# A nanobody against the helical face of a DUF4242 protein

A glutamate projects from a helix of the target, placing a negative charge among mostly small or nonpolar neighbours. The target is a bacterial DUF4242 domain-containing protein, possibly just one domain of it, and the binder is a nanobody (VHH).

Target sequence: MNLYAILRRDGFADGPTLEAAAARSTEVGNSMPDDVRWIRSYVLGEGSGALGTVCIYEASSEEAIRRHAEAADLPVSEIIPIQDTVVVRPDPA

Starting nanobody: QLQLVESGGGLVQAGGSMRLSCAASRNIGPPFTGWHRQAPGKQRELVAKIFVTFPTYADSVKGRFTISRDNTKNTVYLQMNSLKVEDTAVYYCAAFDASDSRTYWGQGTQVTVSS

This is the structural model for those sequences.
């Protein structure tokens, strides 16, 4: 599997909405473990007041990411293959 | 696999304050952590939960209790203010681990509010 960045811009109206989406994402991801694996997400404060995410997944293909998002009812703004990773410091606490 | 350890419970007079802590044995994935309570002869009820930084509270504790998270210590706190006798219960910490889709529970800590 390869690494992908998934942008979900303005995808969630509020925290409870994002929480429900995270629960759906996990349930669907566990039903397709050879196709997607959730690694990390960054929650974005959007200019609209809504929330977005940058989700980092391992996946078998871009199609697997779209199948997962469709089954979990998750917004997808963009799917970007991650070519390489550079870690200078761990994420701040 | 994931272990949760509650601390901070005890006896307090009505109107007082108390802070509960829930320490996790490791950082968990999209972390959902919450506090539940069970009074004698009653069903266990959700008190407060926090997803990332977004808290949700039971109506009975809104404005009195505050849930917060310290990711550097893998710890979630419940600050309980303006305590009432009806807040007397065993308080349980619970966490959902997205990596294995399991809910983990602490062993509970007794909170007793005397009038």

All structures and binding effects described here are predicted by computation, and none has been measured. Numbering runs sequentially along each chain and follows no antibody scheme.

The glutamate is target Glu19. In the starting model it forms a salt bridge with binder Lys49 in CDR2, while Phe32 in CDR1 rests against it. Also in CDR2, Phe51 covers target Leu18, Glu19 and Ala22, and Phe54 lies against target Gly15 and Leu51. Further along the helix, CDR3 sets Phe96 against target Thr26 and offers a hydrogen bond from Ser101 to target Asn30.

## Contacts along the target helix

With the starting design as the baseline, F54N/S101H lowers predicted affinity for the target. The substitutions replace both the ring on target Gly15 and Leu51 and the serine bonded to target Asn30. The mutant cannot be placed reliably on the target, and the loss cannot be assigned to either change alone.

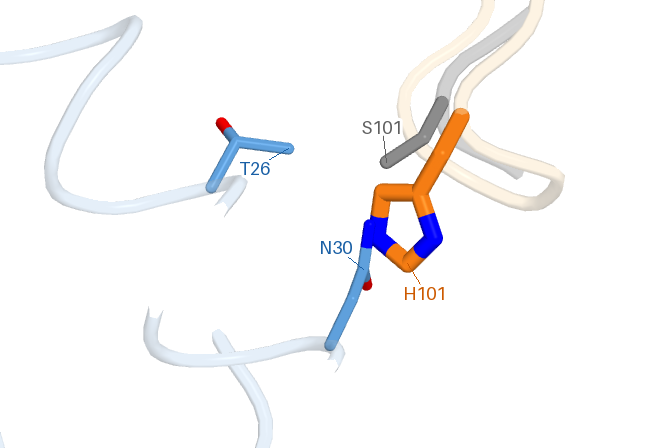
S101H is overlaid on the earlier pose near target Thr26 and Asn30, with the old side chain gray, the new one orange and target residues blue. Here and below, any dashes link polar atoms that lie close in one sampled model; the text goes by what most predictions agree on, which may be fewer bonds.

When introduced into this binder, F32H has essentially no effect on predicted binding. Histidine preserves the CDR1 packing against target Glu19 and adds a hydrogen bond to it. That bond may only repay the cost of taking polar groups out of water. Phe32 stays.

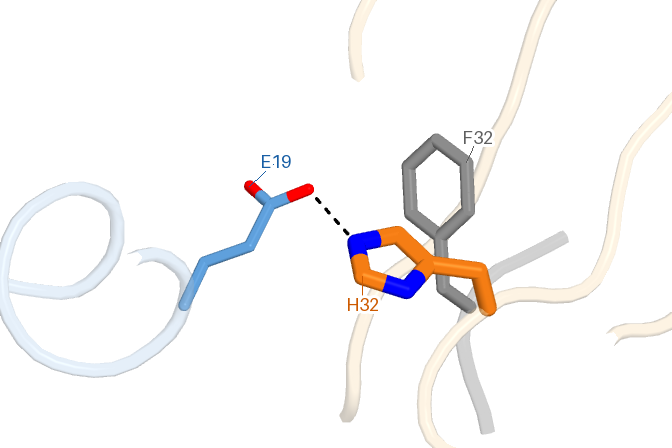
F32H is shown beside target Glu19.

With P30S/S101Q, the computed affinity stays about where it was. Neither proline nor serine at CDR1 position 30 holds a lasting contact with the target. Gln101 keeps the hydrogen bond to target Asn30 and also leans against it, but the pair brings no net gain and is not kept.

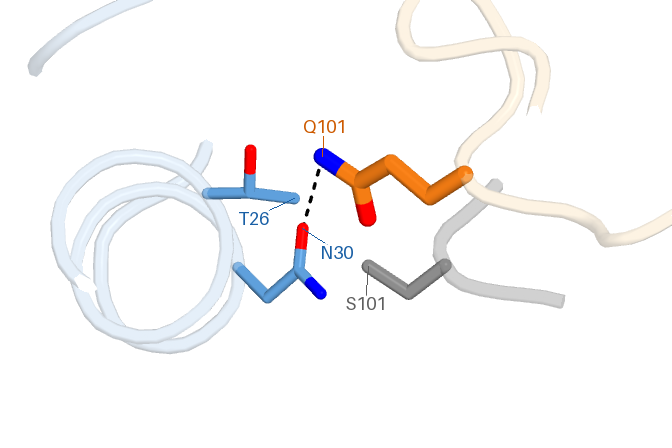
S101Q is shown with target Thr26 and Asn30.

Relative to the starting design, F54I lowers predicted affinity. The contacts with target Gly15 and Leu51 give way to an uncertain binding arrangement. Glycine leaves the helix backbone accessible to a flat ring, and branched isoleucine, though also hydrophobic, probably fits that surface less well.

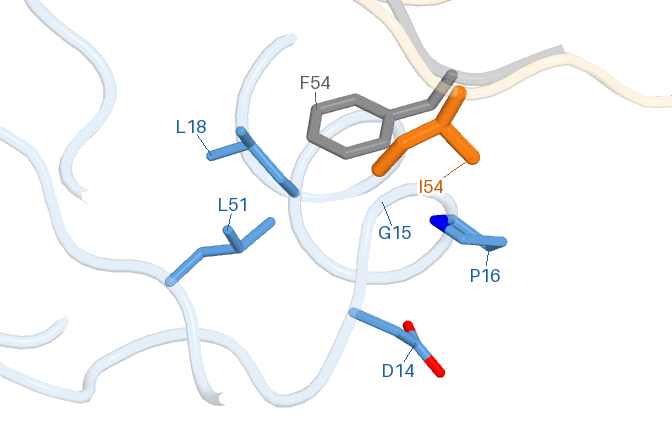
F54I is overlaid on the earlier pose among target Asp14, Gly15, Pro16, Leu18 and Leu51.

Introducing F32Y/F51I impairs modelled binding. Both original rings touch target Glu19, with Phe51 also covering Leu18 and Ala22, and the mutant has no well-defined position on the helix. One site gains a hydroxyl as the other loses its ring, so this comparison cannot separate their effects.

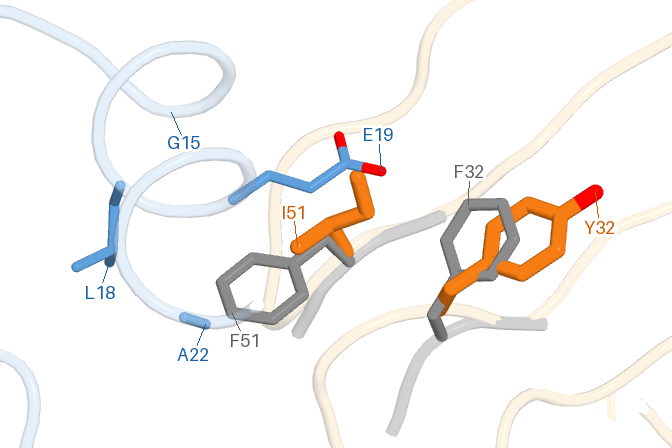
F51I and F32Y are overlaid on the earlier pose with target Gly15, Leu18, Glu19 and Ala22.

With K49Y, the predicted affinity falls. Lysine supplies the positive partner for target Glu19, and neutral tyrosine cannot form that salt bridge. No dependable complex emerges, which suggests that the charge pair helps to position CDR2, although the bulk of tyrosine may also matter.

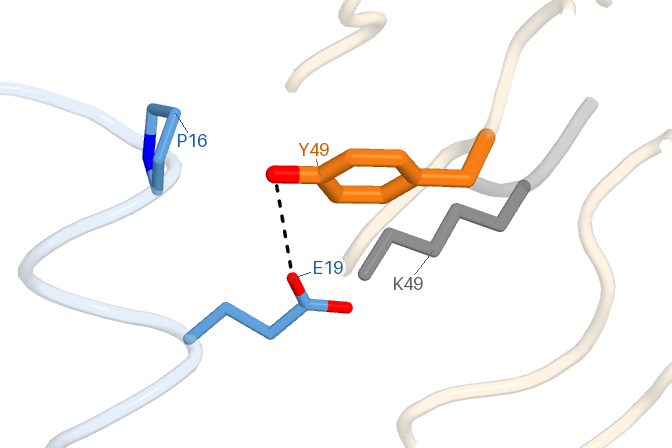
K49Y is shown with target Pro16 and Glu19.

Against the same baseline, S101W lowers computed affinity. A small hydroxyl bonded to target Asn30 is exchanged for a large indole, and the placement of the binder becomes uncertain. There may be too little room beside the helix for such a rigid group.

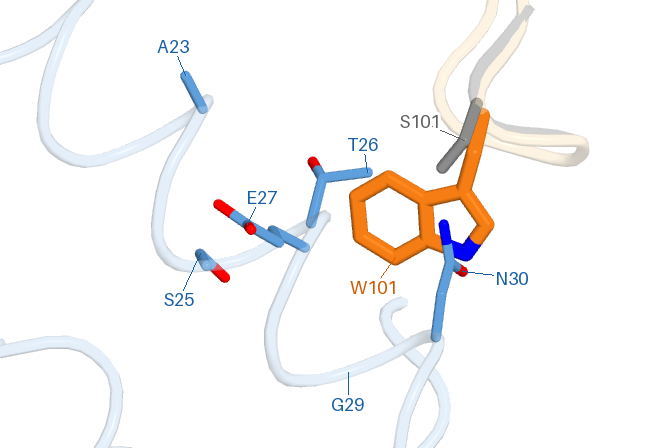
S101W is overlaid on the earlier pose near target Ala23, Ser25, Thr26, Glu27, Gly29 and Asn30.

In this binder, P30D/F54N is predicted to impair binding. Pro30 has no persistent target partner, whereas Phe54 covers target Gly15 and Leu51, and the mutant's contacts cannot be assigned reliably. Losing the ring is a plausible cause, given F54I, but the new aspartate may contribute.

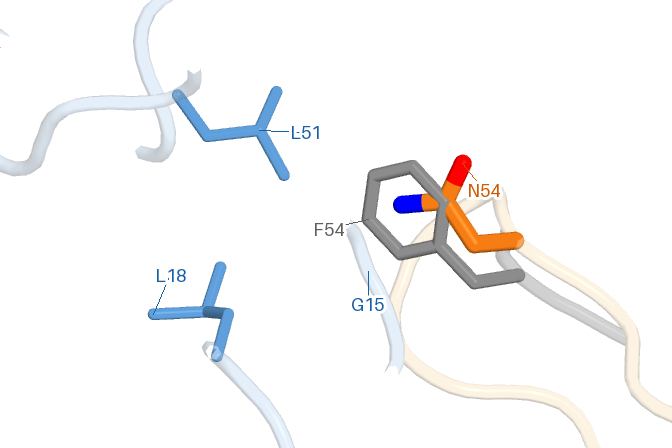
F54N is shown with target Gly15, Leu18 and Leu51.

With S101A, the expected affinity is about unchanged. Alanine gives up the hydrogen bond and only grazes target Asn30, so that bond appears to be worth little in this design. The starting sequence remains the best design so far.

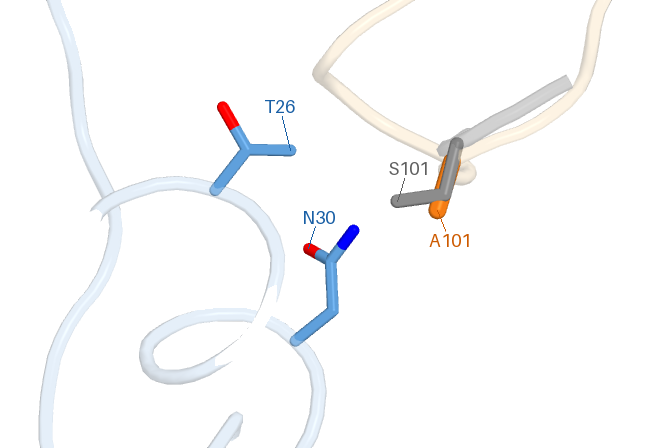
S101A is shown with target Thr26 and Asn30.

## The strands beside the helix

Compared with the best design so far, V52L raises predicted affinity. Valine at this CDR2 position makes no consistent contact, while the longer leucine just reaches target Leu18 on the helix and Val43 on a strand. It may begin to cover the nonpolar surface between them, though such light contacts are only a partial explanation. Leu52 is carried forward.

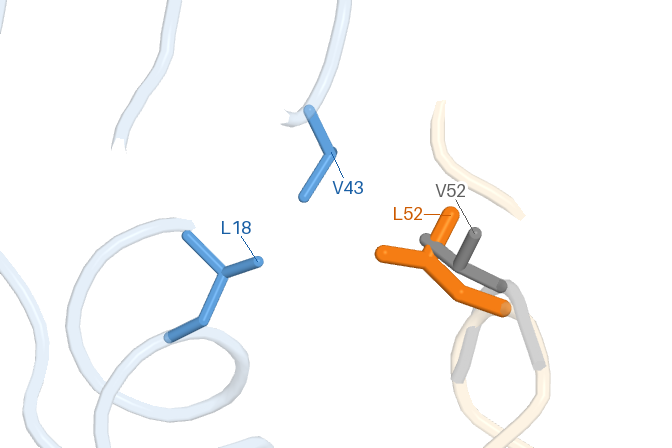
V52L is shown with target Leu18 and Val43.

Added to the Leu52 design, A98M greatly improves predicted binding. Alanine in CDR3 merely brushes target Thr26. Methionine packs against Trp38 on a target strand and makes a backbone hydrogen bond to target Asn30. Its flexible, polarizable side chain suits an aromatic surface, and that packing may also settle the loop where the hydrogen bond can form. Met98 is kept.

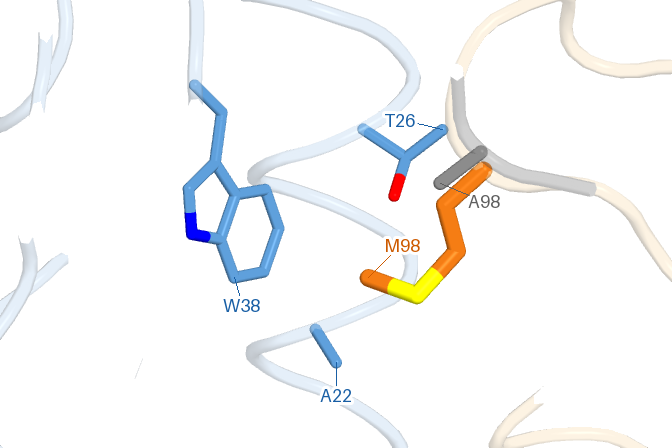
A98M is shown with target Ala22, Thr26 and Trp38.

## The helix face and the surrounding loops

With S101D, the predicted affinity of the Leu52/Met98 design falls sharply. The hydrogen bond to target Asn30 disappears, leaving faint contact with Thr26 and Asn30, and binder Thr72 loses its packing against target Ala93. Since alanine is tolerated in the earlier background, the missing bond is unlikely to be the whole cause. A carboxylate may be costly to shield from water here, or may be repelled by target Glu27.

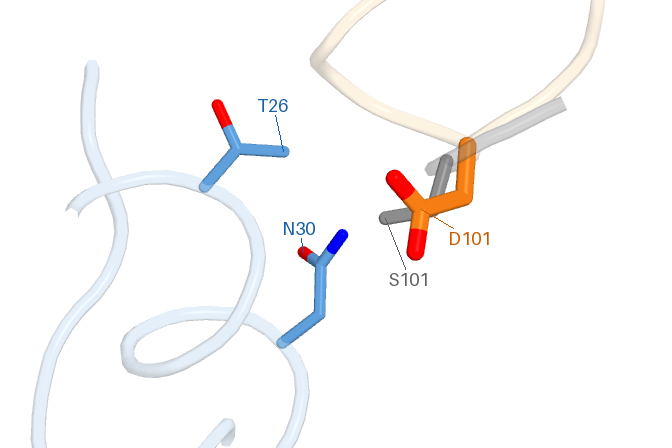
S101D is shown with target Thr26 and Asn30.

With the best design so far as the baseline, F51I greatly lowers computed affinity. Once the ring spanning target Leu18, Glu19 and Ala22 is gone, no reliable binding arrangement is found. This time the substitution stands alone, so it is harmful even without F32Y. Isoleucine probably cannot cover that stretch of helix as a broad ring does.

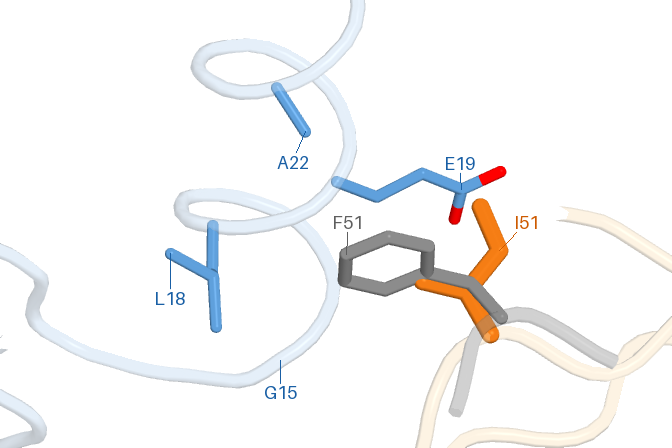
F51I is overlaid on the earlier pose with target Gly15, Leu18, Glu19 and Ala22.

When introduced into this binder, F96Y improves modelled binding. Both rings lie against target Thr26, so the contacts do not explain the gain. The added hydroxyl may suit the polar surroundings of target Thr26 and Glu27, although no new hydrogen bond to the target appears. Tyr96 joins Leu52 and Met98.

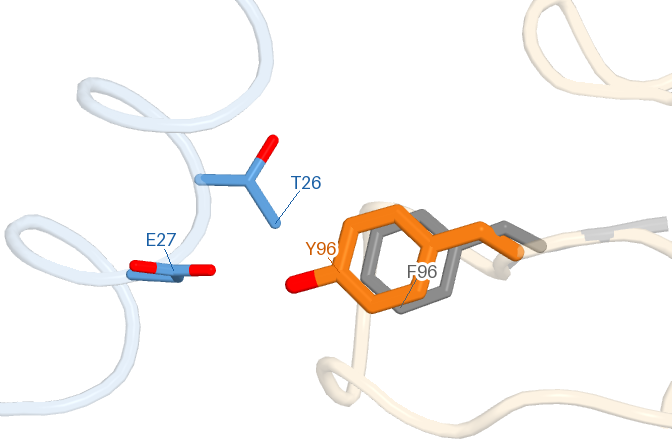
F96Y is shown with target Thr26 and Glu27.

With P31L, the predicted affinity falls. Neither residue at this CDR1 position stays in contact with the target, so the effect is presumably indirect. Proline restricts the backbone and may help to present the neighbouring Phe32 in this design. The mutant is set aside.

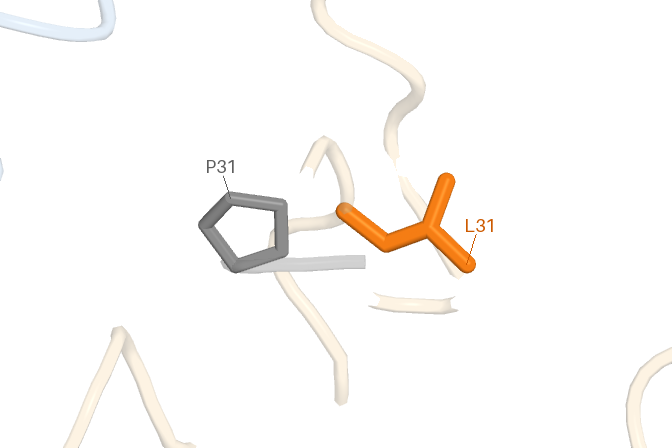
P31L is shown with no target residue near enough to be drawn.

Against that same Tyr96 design, P31L/S99L raises predicted affinity. Position 31 still has no regular target partner, and Leu99 in CDR3 only skims target Asn30, as serine does. Elsewhere, binder Lys49 gains packing against target Glu19, and Ser101 gains a hydrogen bond to the backbone of target Thr26. Because P31L alone is unfavorable, the gain points to S99L, perhaps through a shift in how the loops sit. Whether Leu99 would help without Leu31 is untested, and both are kept.

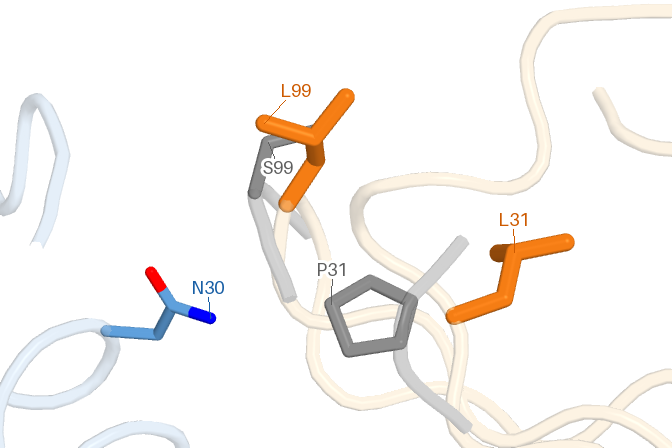
S99L and P31L are shown with target Asn30.

## The interface as a whole

The best design overall carries P31L/V52L/F96Y/A98M/S99L. Its predicted binding is far better than that of the starting nanobody, and its interface is modelled with confidence.

Final nanobody: QLQLVESGGGLVQAGGSMRLSCAASRNIGPLFTGWHRQAPGKQRELVAKIFLTFPTYADSVKGRFTISRDNTKNTVYLQMNSLKVEDTAVYYCAAYDMLDSRTYWGQGTQVTVSS

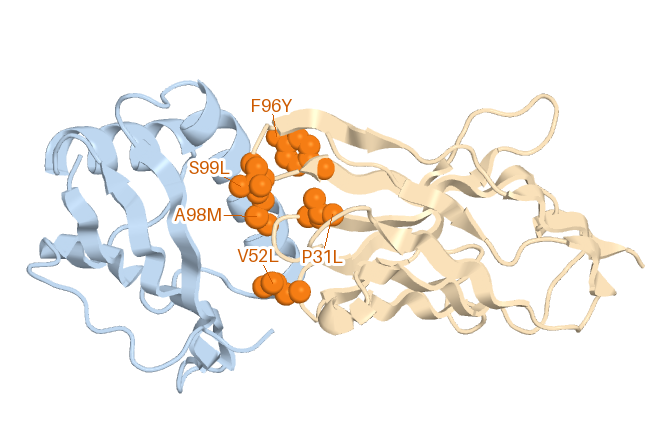
The final complex has the target in pale blue and the binder in pale orange, with side chains that differ from the start as orange spheres.

Around target Glu19, the predictions favor a positive charge surrounded by rings. Binder Lys49 supplies the salt bridge, Phe51 covers target Leu18, Glu19 and Ala22, and Phe54 covers target Gly15 and Leu51. Binder Phe32 lies along target Glu19, Ala22 and Ala23, and histidine is an acceptable alternative in the starting background.

Toward the strands, the models favor longer nonpolar side chains: leucine at binder position 52 near target Val43 and, above all, methionine at 98 against target Trp38. Tyrosine is preferred to phenylalanine at 96, over target Thr26, and leucine at 99 is favored in combination with Leu31. Position 101 appears to suit a neutral side chain of modest size, such as serine.

The predictions argue against isoleucine in place of the rings at binder positions 51 and 54, tyrosine in place of Lys49, tryptophan or aspartate at 101, and Leu31 without Leu99.